The target is phosphoribosylglycinamide formyltransferase from Bacteroidota, an enzyme of de novo purine synthesis. The site combines glycine-rich loops, exposed leucines and neighbouring helices, with charged side chains among them.

Target sequence: MKNIVLFASGGGSNAEQIMSYFSQKNTAKVVLVLTNNANAGVLDKAKAHNVPIFVFTKEELNNGFVLRHLQAFNPHLIVLAGFLLKFPADIIEAYPHSVINIHPALLPKYGGKGMYGLHVHRAVLENKEKESGITIHYVDDNYDEGNIIFQQAVAVEECITPEEVALKVLALEHEHFPAVIEQLILNN

The starting binder, a 63-residue minibinder: FDFSGLDLEAYTDDELFDLLEEIGQEERYLLEGGGLTSEAWKQFSKNYDRIMEVLKENERREQ

Backbone model:
Amino acid sequence: MKNIVLFASGGGSNAEQIMSYFSQKNTAKVVLVLTNNANAGVLDKAKAHNVPIFVFTKEELNNGFVLRHLQAFNPHLIVLAGFLLKFPADIIEAYPHSVINIHPALLPKYGGKGMYGLHVHRAVLENKEKESGITIHYVDDNYDEGNIIFQQAVAVEECITPEEVALKVLALEHEHFPAVIEQLILNN
Amino acid sequence: FDFSGLDLEAYTDDELFDLLEEIGQEERYLLEGGGLTSEAWKQFSKNYDRIMEVLKENERREQ
Repeated sequence: MKNIVLFASGGGSNAEQIMSYFSQKNTAKVVLVLTNNANAGVLDKAKAHNVPIFVFTKEELNNGFVLRHLQAFNPHLIVLAGFLLKFPADIIEAYPHSVINIHPALLPKYGGKGMYGLHVHRAVLENKEKESGITIHYVDDNYDEGNIIFQQAVAVEECITPEEVALKVLALEHEHFPAVIEQLILNN
Repeated sequence: FDFSGLDLEAYTDDELFDLLEEIGQEERYLLEGGGLTSEAWKQFSKNYDRIMEVLKENERREQ
């Protein structure tokens, strides 16, 4: 049984899908949910799944405190699931090839610093893209520039609003992210 | 939420990224709960654009 740790900043729908997916599995277990936001919706979802939580400050993320807390949980895979802060280098270095992120676009397009949320989906619409999608990738020191693990496209040509694009992309996230996490764990 | 009265020029880059994170959290929360109206989306986009413009200008001044 391998340990999964989740980082999230918001409502945590991906985190919930992942916790649900592994709740009946013998391959891995979600052992901790971490957030920088004491009011994040993901906290209630973690409690509903009986998963421990840790709320941290930006200072604690960047001064080694979060790294020390993580080590107590012996994580095999660290998953950024709607986590919006730059992930600190000390954790990336301590867990090489063990930190993954999901980005709501087909990287390398629409990646980089500040490129998240509905702004990504607005840009997709404004540029008249025929497709959008998800990218699951390893995390390094550059925003959204790590090695790509998985991509899946969805047609957005008929979308009128960024919200429509976002919902199509969110559905891909929920469908694919847990299964990709399991495949990474099985192959490692 | 409503950042329209903020003097973003007085914020550090770190504080500006914190505001971007706050925008993203609220956007995602409303999207997942079905409460993201066209008006809310437009306000979030406006605030995002203001913050990104200040960040880009700060980067140019450092060169």

The binder's first helix runs past target Leu84, Tyr116 and Leu118 and reaches the target's Gly11 and Ser13. A loop leads into its second helix, which meets target His119, Arg122 and Pro162. All structures and outcomes here are computed, not measured, with each effect drawn from a comparison of predicted interfaces. Every substitution is in the binder, and each design is made from the best one so far, the baseline.

The design p.Leu31Ile/p.Glu32Tyr/p.Thr37Asn is predicted to bind worse than the start. In the baseline, binder Leu31 rests on target Ala166 and Leu167, binder Glu32 hydrogen-bonds to target Ser13, and binder Thr37 only grazes target Glu163. The variant cannot be placed reliably, so the lost carboxylate is just one possible cause.

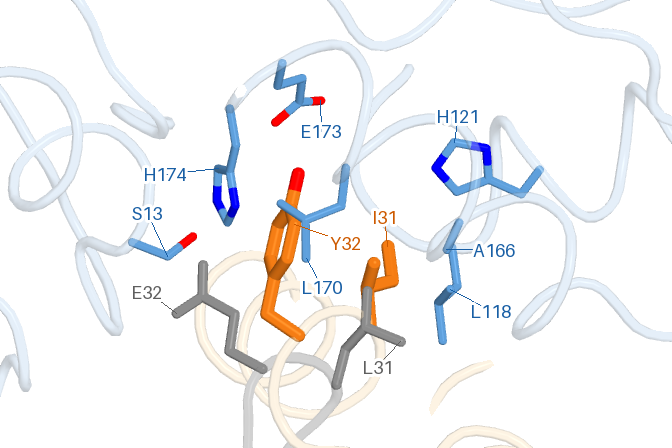
Substitutions p.Glu32Tyr/p.Leu31Ile laid onto the baseline pose near target Ser13, Ala166 and Leu170, with old side chains gray, new ones orange and target residues blue. In every panel, a dashed line is a polar contact in that particular model; only those that persist from model to model count as bonds in the text.

With p.Leu36Ile/p.Ser45Phe, predicted binding is about the same, and the baseline stays. Binder Ile36 keeps the contact with target Leu118 and adds a backbone hydrogen bond to target Glu163. Binder Phe45 spreads over target Leu118, His119, Arg122 and Pro162, where serine hardly reached the arginine. Binder Trp41 loses that arginine, however, so the gains may be partly an exchange.

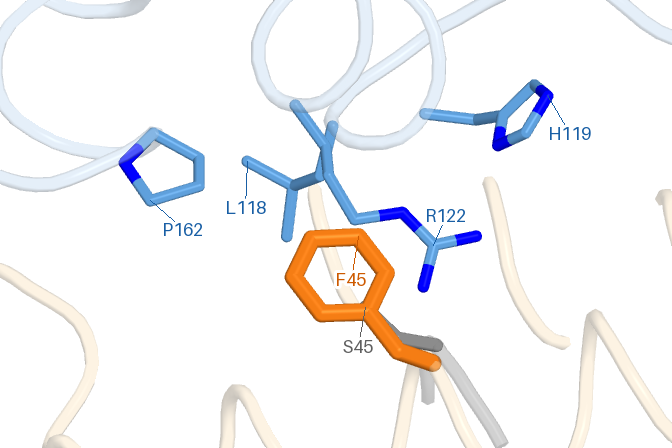
Substitution p.Ser45Phe beside target Leu118, His119, Arg122 and Pro162.

The combination p.Ser45Asn/p.Tyr48Thr/p.Asp49Trp is predicted to bind worse. Binder Tyr48 normally hydrogen-bonds to the backbone of target Gly114 and lies against target His119, while binder Asp49 pairs with target Arg122. No dependable pose emerges, but threonine probably lacks the reach for the first job, and tryptophan lacks the charge for the second.

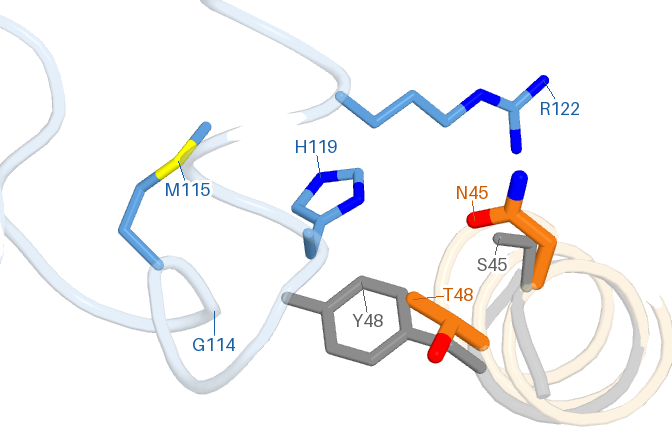
Substitutions p.Tyr48Thr/p.Ser45Asn with target Gly114, His119 and Arg122.

Predicted binding is also worse for p.Glu21Pro/p.Leu31Arg/p.Tyr48Phe. Its placement is uncertain, and each substitution is suspect. Proline could distort the helix where binder Glu21 meets target Leu84 and Leu85, arginine brings charge toward target Ala166 and Leu167, and phenylalanine has no hydroxyl to offer target Gly114.

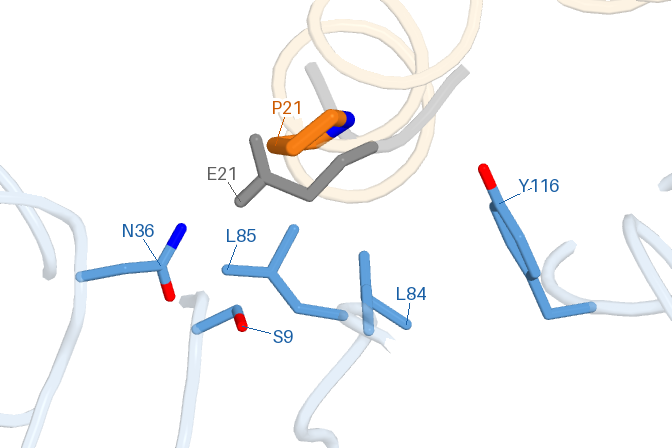
Substitution p.Glu21Pro laid onto the baseline pose near target Leu84, Leu85 and Tyr116.

The pair p.Gln25Leu/p.Glu27Gln leaves predicted binding essentially unchanged and is not kept. Binder Leu25 covers target Ser9 and Leu84 as glutamine did. Binder Gln27 retains the hydrogen bond to the backbone of target Leu118 and adds one to target His119, while binder Leu20 loses its backbone bond to target Tyr116. The charge at position 27 appears dispensable.

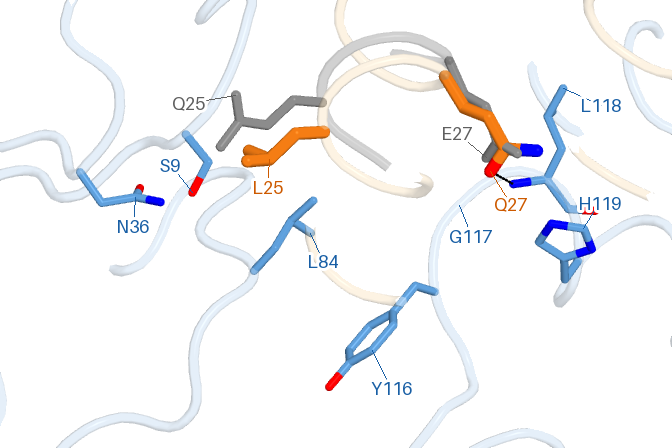
Substitutions p.Gln25Leu/p.Glu27Gln with target Ser9, Leu84, Leu118 and His119.

The design p.Leu31Ile/p.Glu32Ile/p.Leu36Met is predicted to bind worse. Isoleucine cannot reproduce the side-chain hydrogen bonds from binder Glu32 to target Ser13, and adjacent β-branched residues may strain the helix. Without a trustworthy pose, it is unclear whether methionine inherits the contact between binder Leu36 and target Leu118.

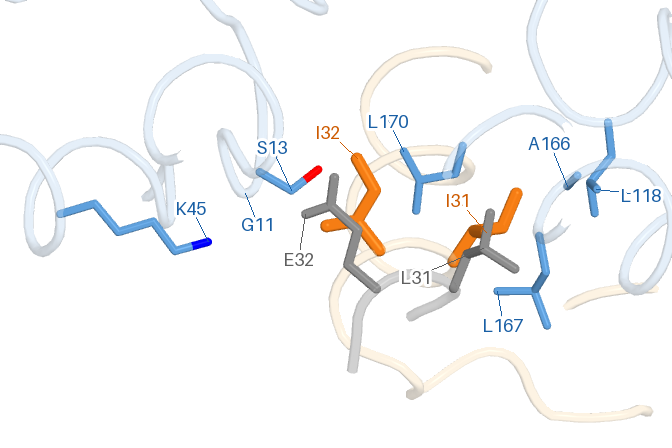
Substitutions p.Glu32Ile/p.Leu31Ile near target Gly11, Ser13, Ala166 and Leu167.

For p.Gly24Ala/p.Glu27Asn, the prediction is worse binding. Binder Gly24 sits just within reach of target Leu84 and Tyr116, where even a methyl group might crowd. Asparagine may also be too short for the backbone of target Leu118, which glutamate and glutamine both reach. Both ideas are tentative, since the binder's position is unresolved.

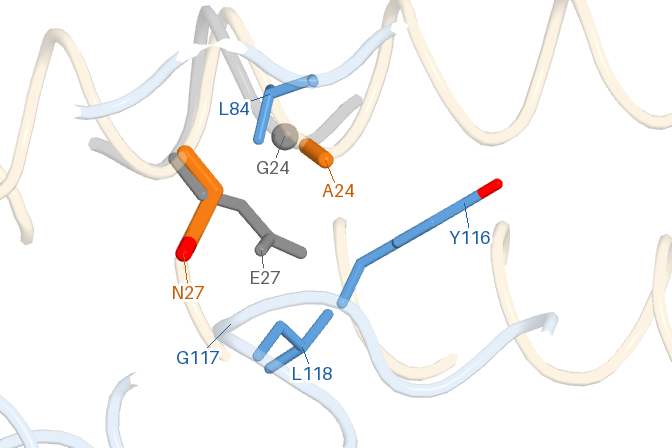
Substitutions p.Glu27Asn/p.Gly24Ala with target Leu84, Tyr116, Gly117 and Leu118.

A binder carrying p.Glu32Tyr/p.Trp41Val is predicted to bind worse. It gives up the carboxylate at target Ser13 and the large ring lying on target Leu118, Arg122 and Pro162. Either loss could matter, and the modelled complex is too uncertain to show what replaces them.

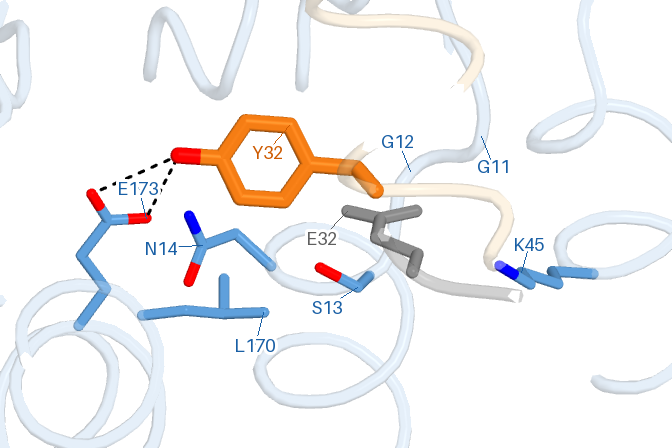
Substitution p.Glu32Tyr beside target Gly11, Gly12, Ser13 and Asn14.

The design p.Asp18Tyr/p.Arg28Ser is predicted to bind about as well as the start, which remains the baseline. The salt bridges from binder Asp18 to target Lys58 and from binder Arg28 to target Glu173 both vanish, and the new side chains touch little. Binder Leu31 shifts from target Ala166 and Leu167 to Leu118, and binder Tyr48 gains target Tyr116. Either the bridges contribute little or this repacking compensates.

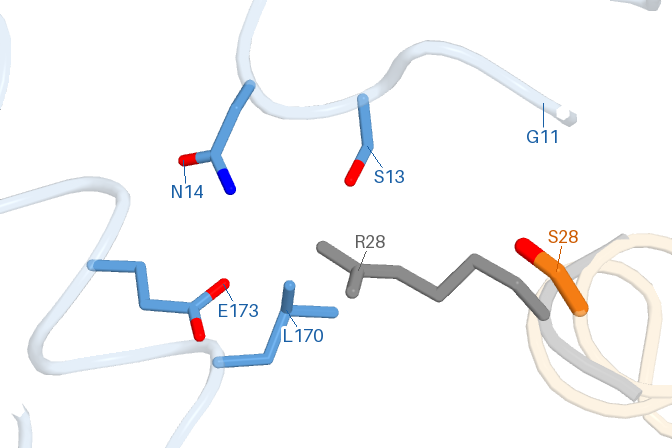
Substitution p.Arg28Ser with target Gly11, Ser13 and Glu173.

The design p.Glu21Ile/p.Tyr29Gln is predicted to bind better and becomes the baseline. Binder Ile21 lies on target Leu84 and Leu85 as glutamate did, though without the backbone hydrogen bond to target Tyr116. A hydrocarbon plausibly suits those leucines better than a charge that must shed water. Binder Gln29 brushes target Gly11 and Gly41, whereas tyrosine had no stable partner, so it may share the credit.

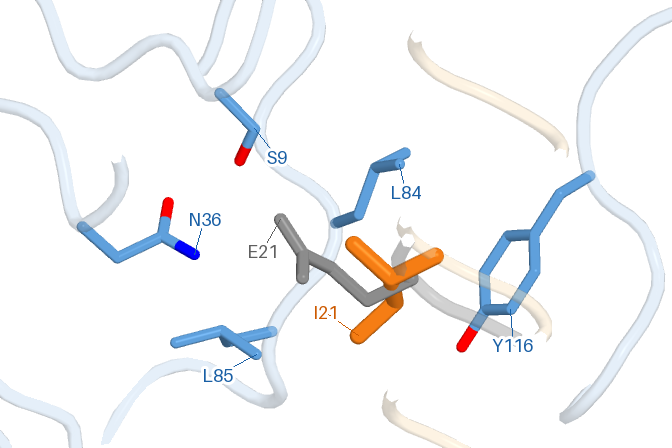
Substitution p.Glu21Ile beside target Leu84, Leu85 and Tyr116.

With p.Phe17Glu/p.Arg28Leu, the binder is predicted to bind far better, and both substitutions carry forward. Binder Glu17 forms a salt bridge with target Lys113, which phenylalanine merely leaned on. Binder Leu28 trades the bridge to target Glu173 for packing against target Gly82 and Leu84, and binder Leu31 gains target Leu118. Each new side chain seems better matched to its surroundings, although their contributions cannot be separated.

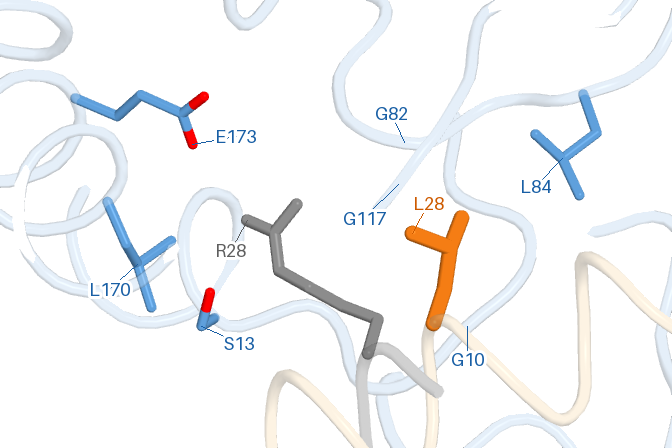
Substitution p.Arg28Leu with target Gly82, Leu84 and Glu173.

The pair p.Gln25Tyr/p.Leu36Phe is predicted to bind far worse. In this baseline, binder Gln25 hydrogen-bonds to target Asn36 and touches target Asn37. Tyrosine keeps both and adds target Ser9 and Leu84, while binder Phe36 stays on target Leu118. Binder Glu32 does lose a hydrogen bond to target Ser13, perhaps displaced by the added bulk, but the contacts hardly explain so large a drop.

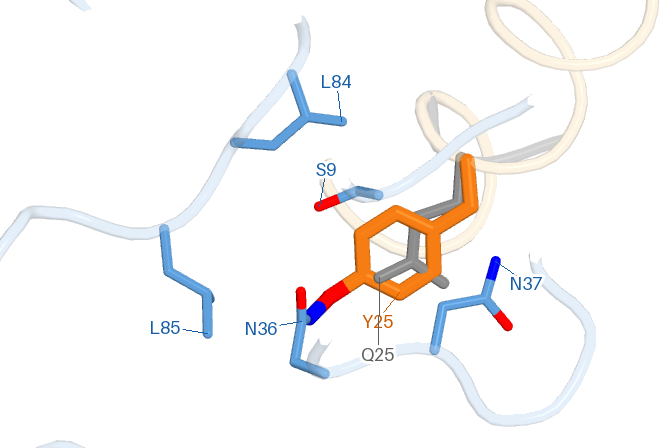
Substitution p.Gln25Tyr among target Ser9, Asn36, Asn37 and Leu84.

For p.Glu27Asn/p.Leu28Arg/p.Lys42Asp, predicted binding is far worse. Arginine returns a charge to where binder Leu28 meets target Gly82 and Leu84, and asparagine shortens binder Glu27, now hydrogen-bonded to target His119. Binder Lys42 has no lasting target contact, making the other two substitutions likelier causes, though there is no reliable pose to check.

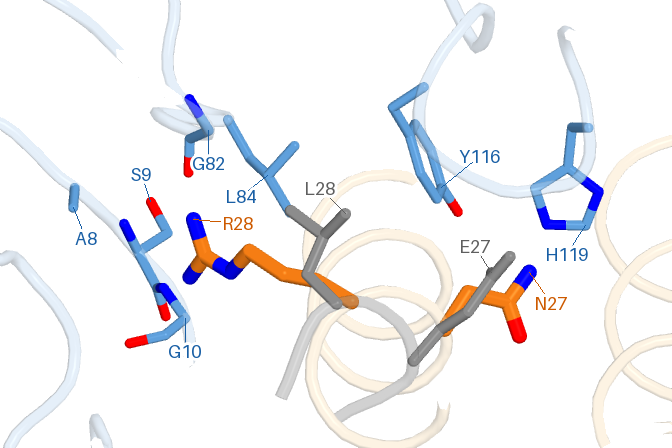
Substitutions p.Leu28Arg/p.Glu27Asn laid onto the baseline pose near target Gly82, Leu84 and His119.

The design p.Glu27Ile/p.Glu32Arg/p.Asp49Asn is likewise predicted to bind far worse. Binder Glu32 in the baseline hydrogen-bonds to target Ser13 and the backbone of target Gly11 and Gly12. Such glycine-rich loops often cradle anions and would probably suit arginine poorly. The partners of target His119 and Arg122 change too, and the complex is too poorly defined to apportion blame.

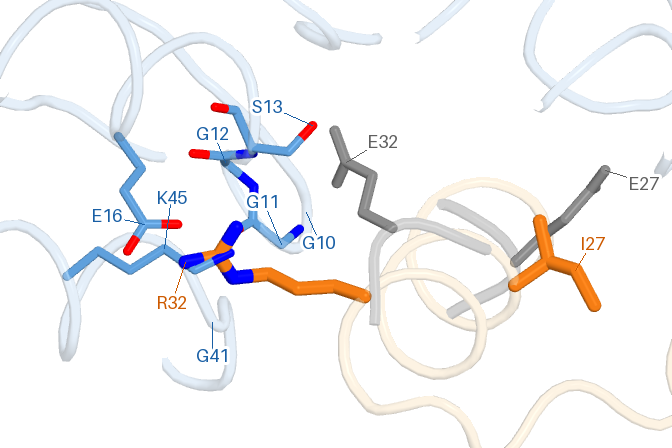
Substitutions p.Glu32Arg/p.Glu27Ile laid onto the baseline pose, with target Gly11, Gly12 and Ser13.

The combination p.Glu27Phe/p.Trp41Phe/p.Phe44Leu is predicted to bind better and becomes the baseline. Binder Phe27 exchanges the hydrogen bond to target His119 for packing against target Gly117, Leu118 and His121. Binder Phe41 keeps target Leu118 and Arg122 while swapping His119 for Pro162, and binder Leu44 reaches target Leu118, where phenylalanine only skimmed His119. Binder Leu31 and Leu36 leave that leucine, while binder Ile21 and Gln25 gain target Leu84. Together, the substitutions seem to give target Leu118 a better-fitting nonpolar cover.

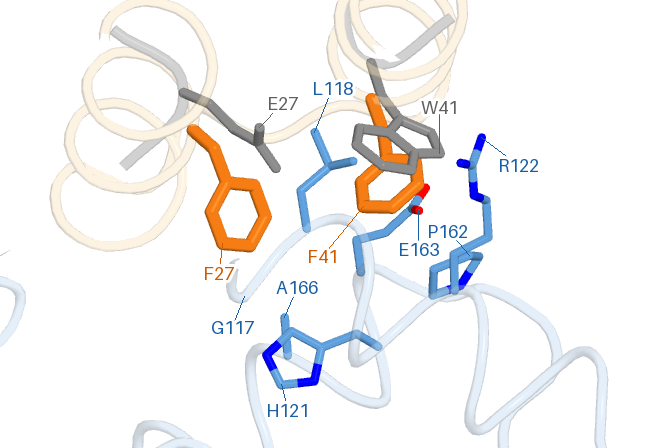
Substitutions p.Trp41Phe/p.Glu27Phe around target Leu118, His121, Arg122 and Pro162.

With p.Phe27Ile/p.Phe41Asp, the prediction is far worse binding. Binder Ile27 retains only target Leu118. Binder Asp41 loses the ring's contacts and sits close to the like charge of target Glu163, whose hydrogen bonds to binder Ser38 disappear. Binder Glu32 also loses touch with target Leu170. Reduced packing and repulsion probably act together.

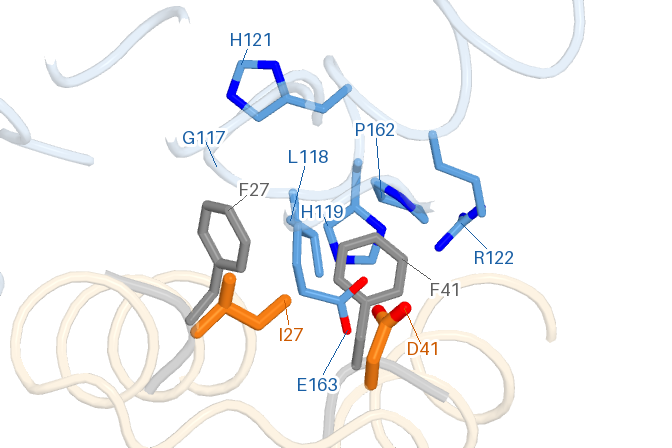
Substitutions p.Phe41Asp/p.Phe27Ile with target Leu118, His121, Pro162 and Glu163.

Predicted binding holds level for p.Leu19Phe/p.Gln25Glu/p.Ser45Ala, and the baseline stands. Binder position 19 makes no consistent target contact either way. Binder Glu25 reproduces glutamine's hydrogen bond to target Asn36 and its packing, and binder Ala45 is as marginal to target Leu118 and Arg122 as serine was.

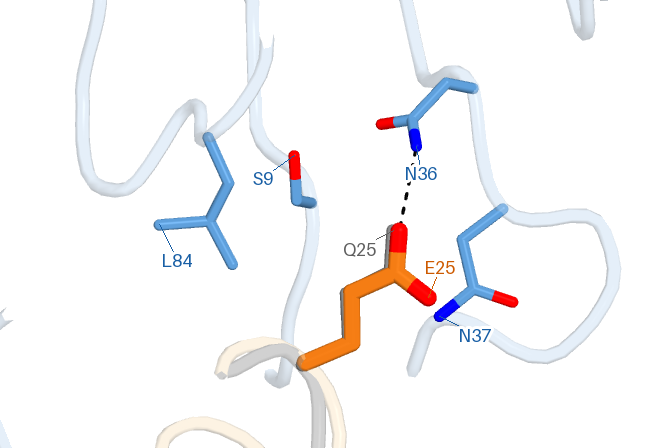
Substitution p.Gln25Glu beside target Ser9, Asn36, Asn37 and Leu84.

The design p.Leu8Phe/p.Ile21Ala is predicted to bind worse. Binder Ala21 scarcely reaches target Leu84, Leu85 and Tyr116, all of which isoleucine covers, and a new contact between binder Phe41 and target Glu163 does not make up the difference. Binder position 8 has no regular target partner, so the shortened side chain is the likelier cause.

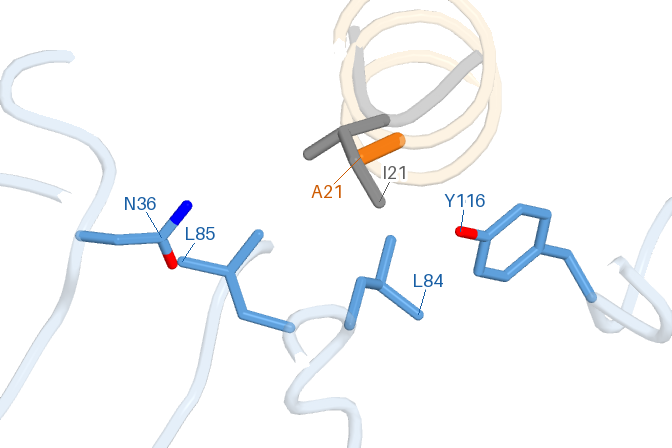
Substitution p.Ile21Ala with target Leu84, Leu85 and Tyr116.

The best design overall carries p.Phe17Glu/p.Glu21Ile/p.Glu27Phe/p.Arg28Leu/p.Tyr29Gln/p.Trp41Phe/p.Phe44Leu. It is predicted to bind far better than the start, and its interface is modelled with confidence.

Its sequence: FDFSGLDLEAYTDDELEDLLIEIGQEFLQLLEGGGLTSEAFKQLSKNYDRIMEVLKENERREQ

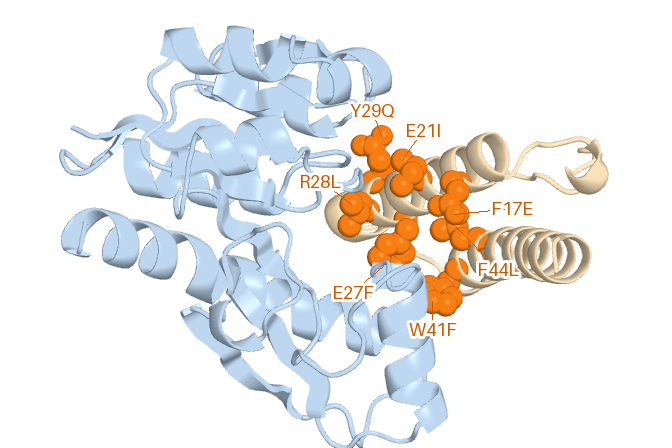
The whole final complex, with the target pale blue, the binder pale orange and side chains that differ from the start as orange spheres.

The predictions favor a binder that covers two nonpolar patches. Aliphatic side chains at binder positions 21 and 28, here isoleucine and leucine, suit the surface around target Leu84. Phenylalanines at 27 and 41, with leucine at 44, surround target Leu118, and binder Leu31 extends the packing to target Ala166, Leu167 and Leu170.

Around these patches, they favor specific polar partners: binder Glu32 for the target's Gly11 to Ser13, binder Tyr48 for the backbone of target Gly114, and acids at binder positions 17 and 49 for target Lys113 and Arg122. Binder Gln29 ends up hydrogen-bonded to the backbone of target Asn39 and Gly41. Binder position 45 is permissive, and position 25 accepts glutamine, glutamate or leucine, although tyrosine there is part of a design predicted to bind far worse.

Because the substitutions come in groups, each preference remains an inference. Within that limit, the predictions argue against replacing binder Glu32, Leu31 or Tyr48, and against alanine or proline at 21, asparagine or isoleucine at 27, arginine at 28, and a small or acidic side chain at 41.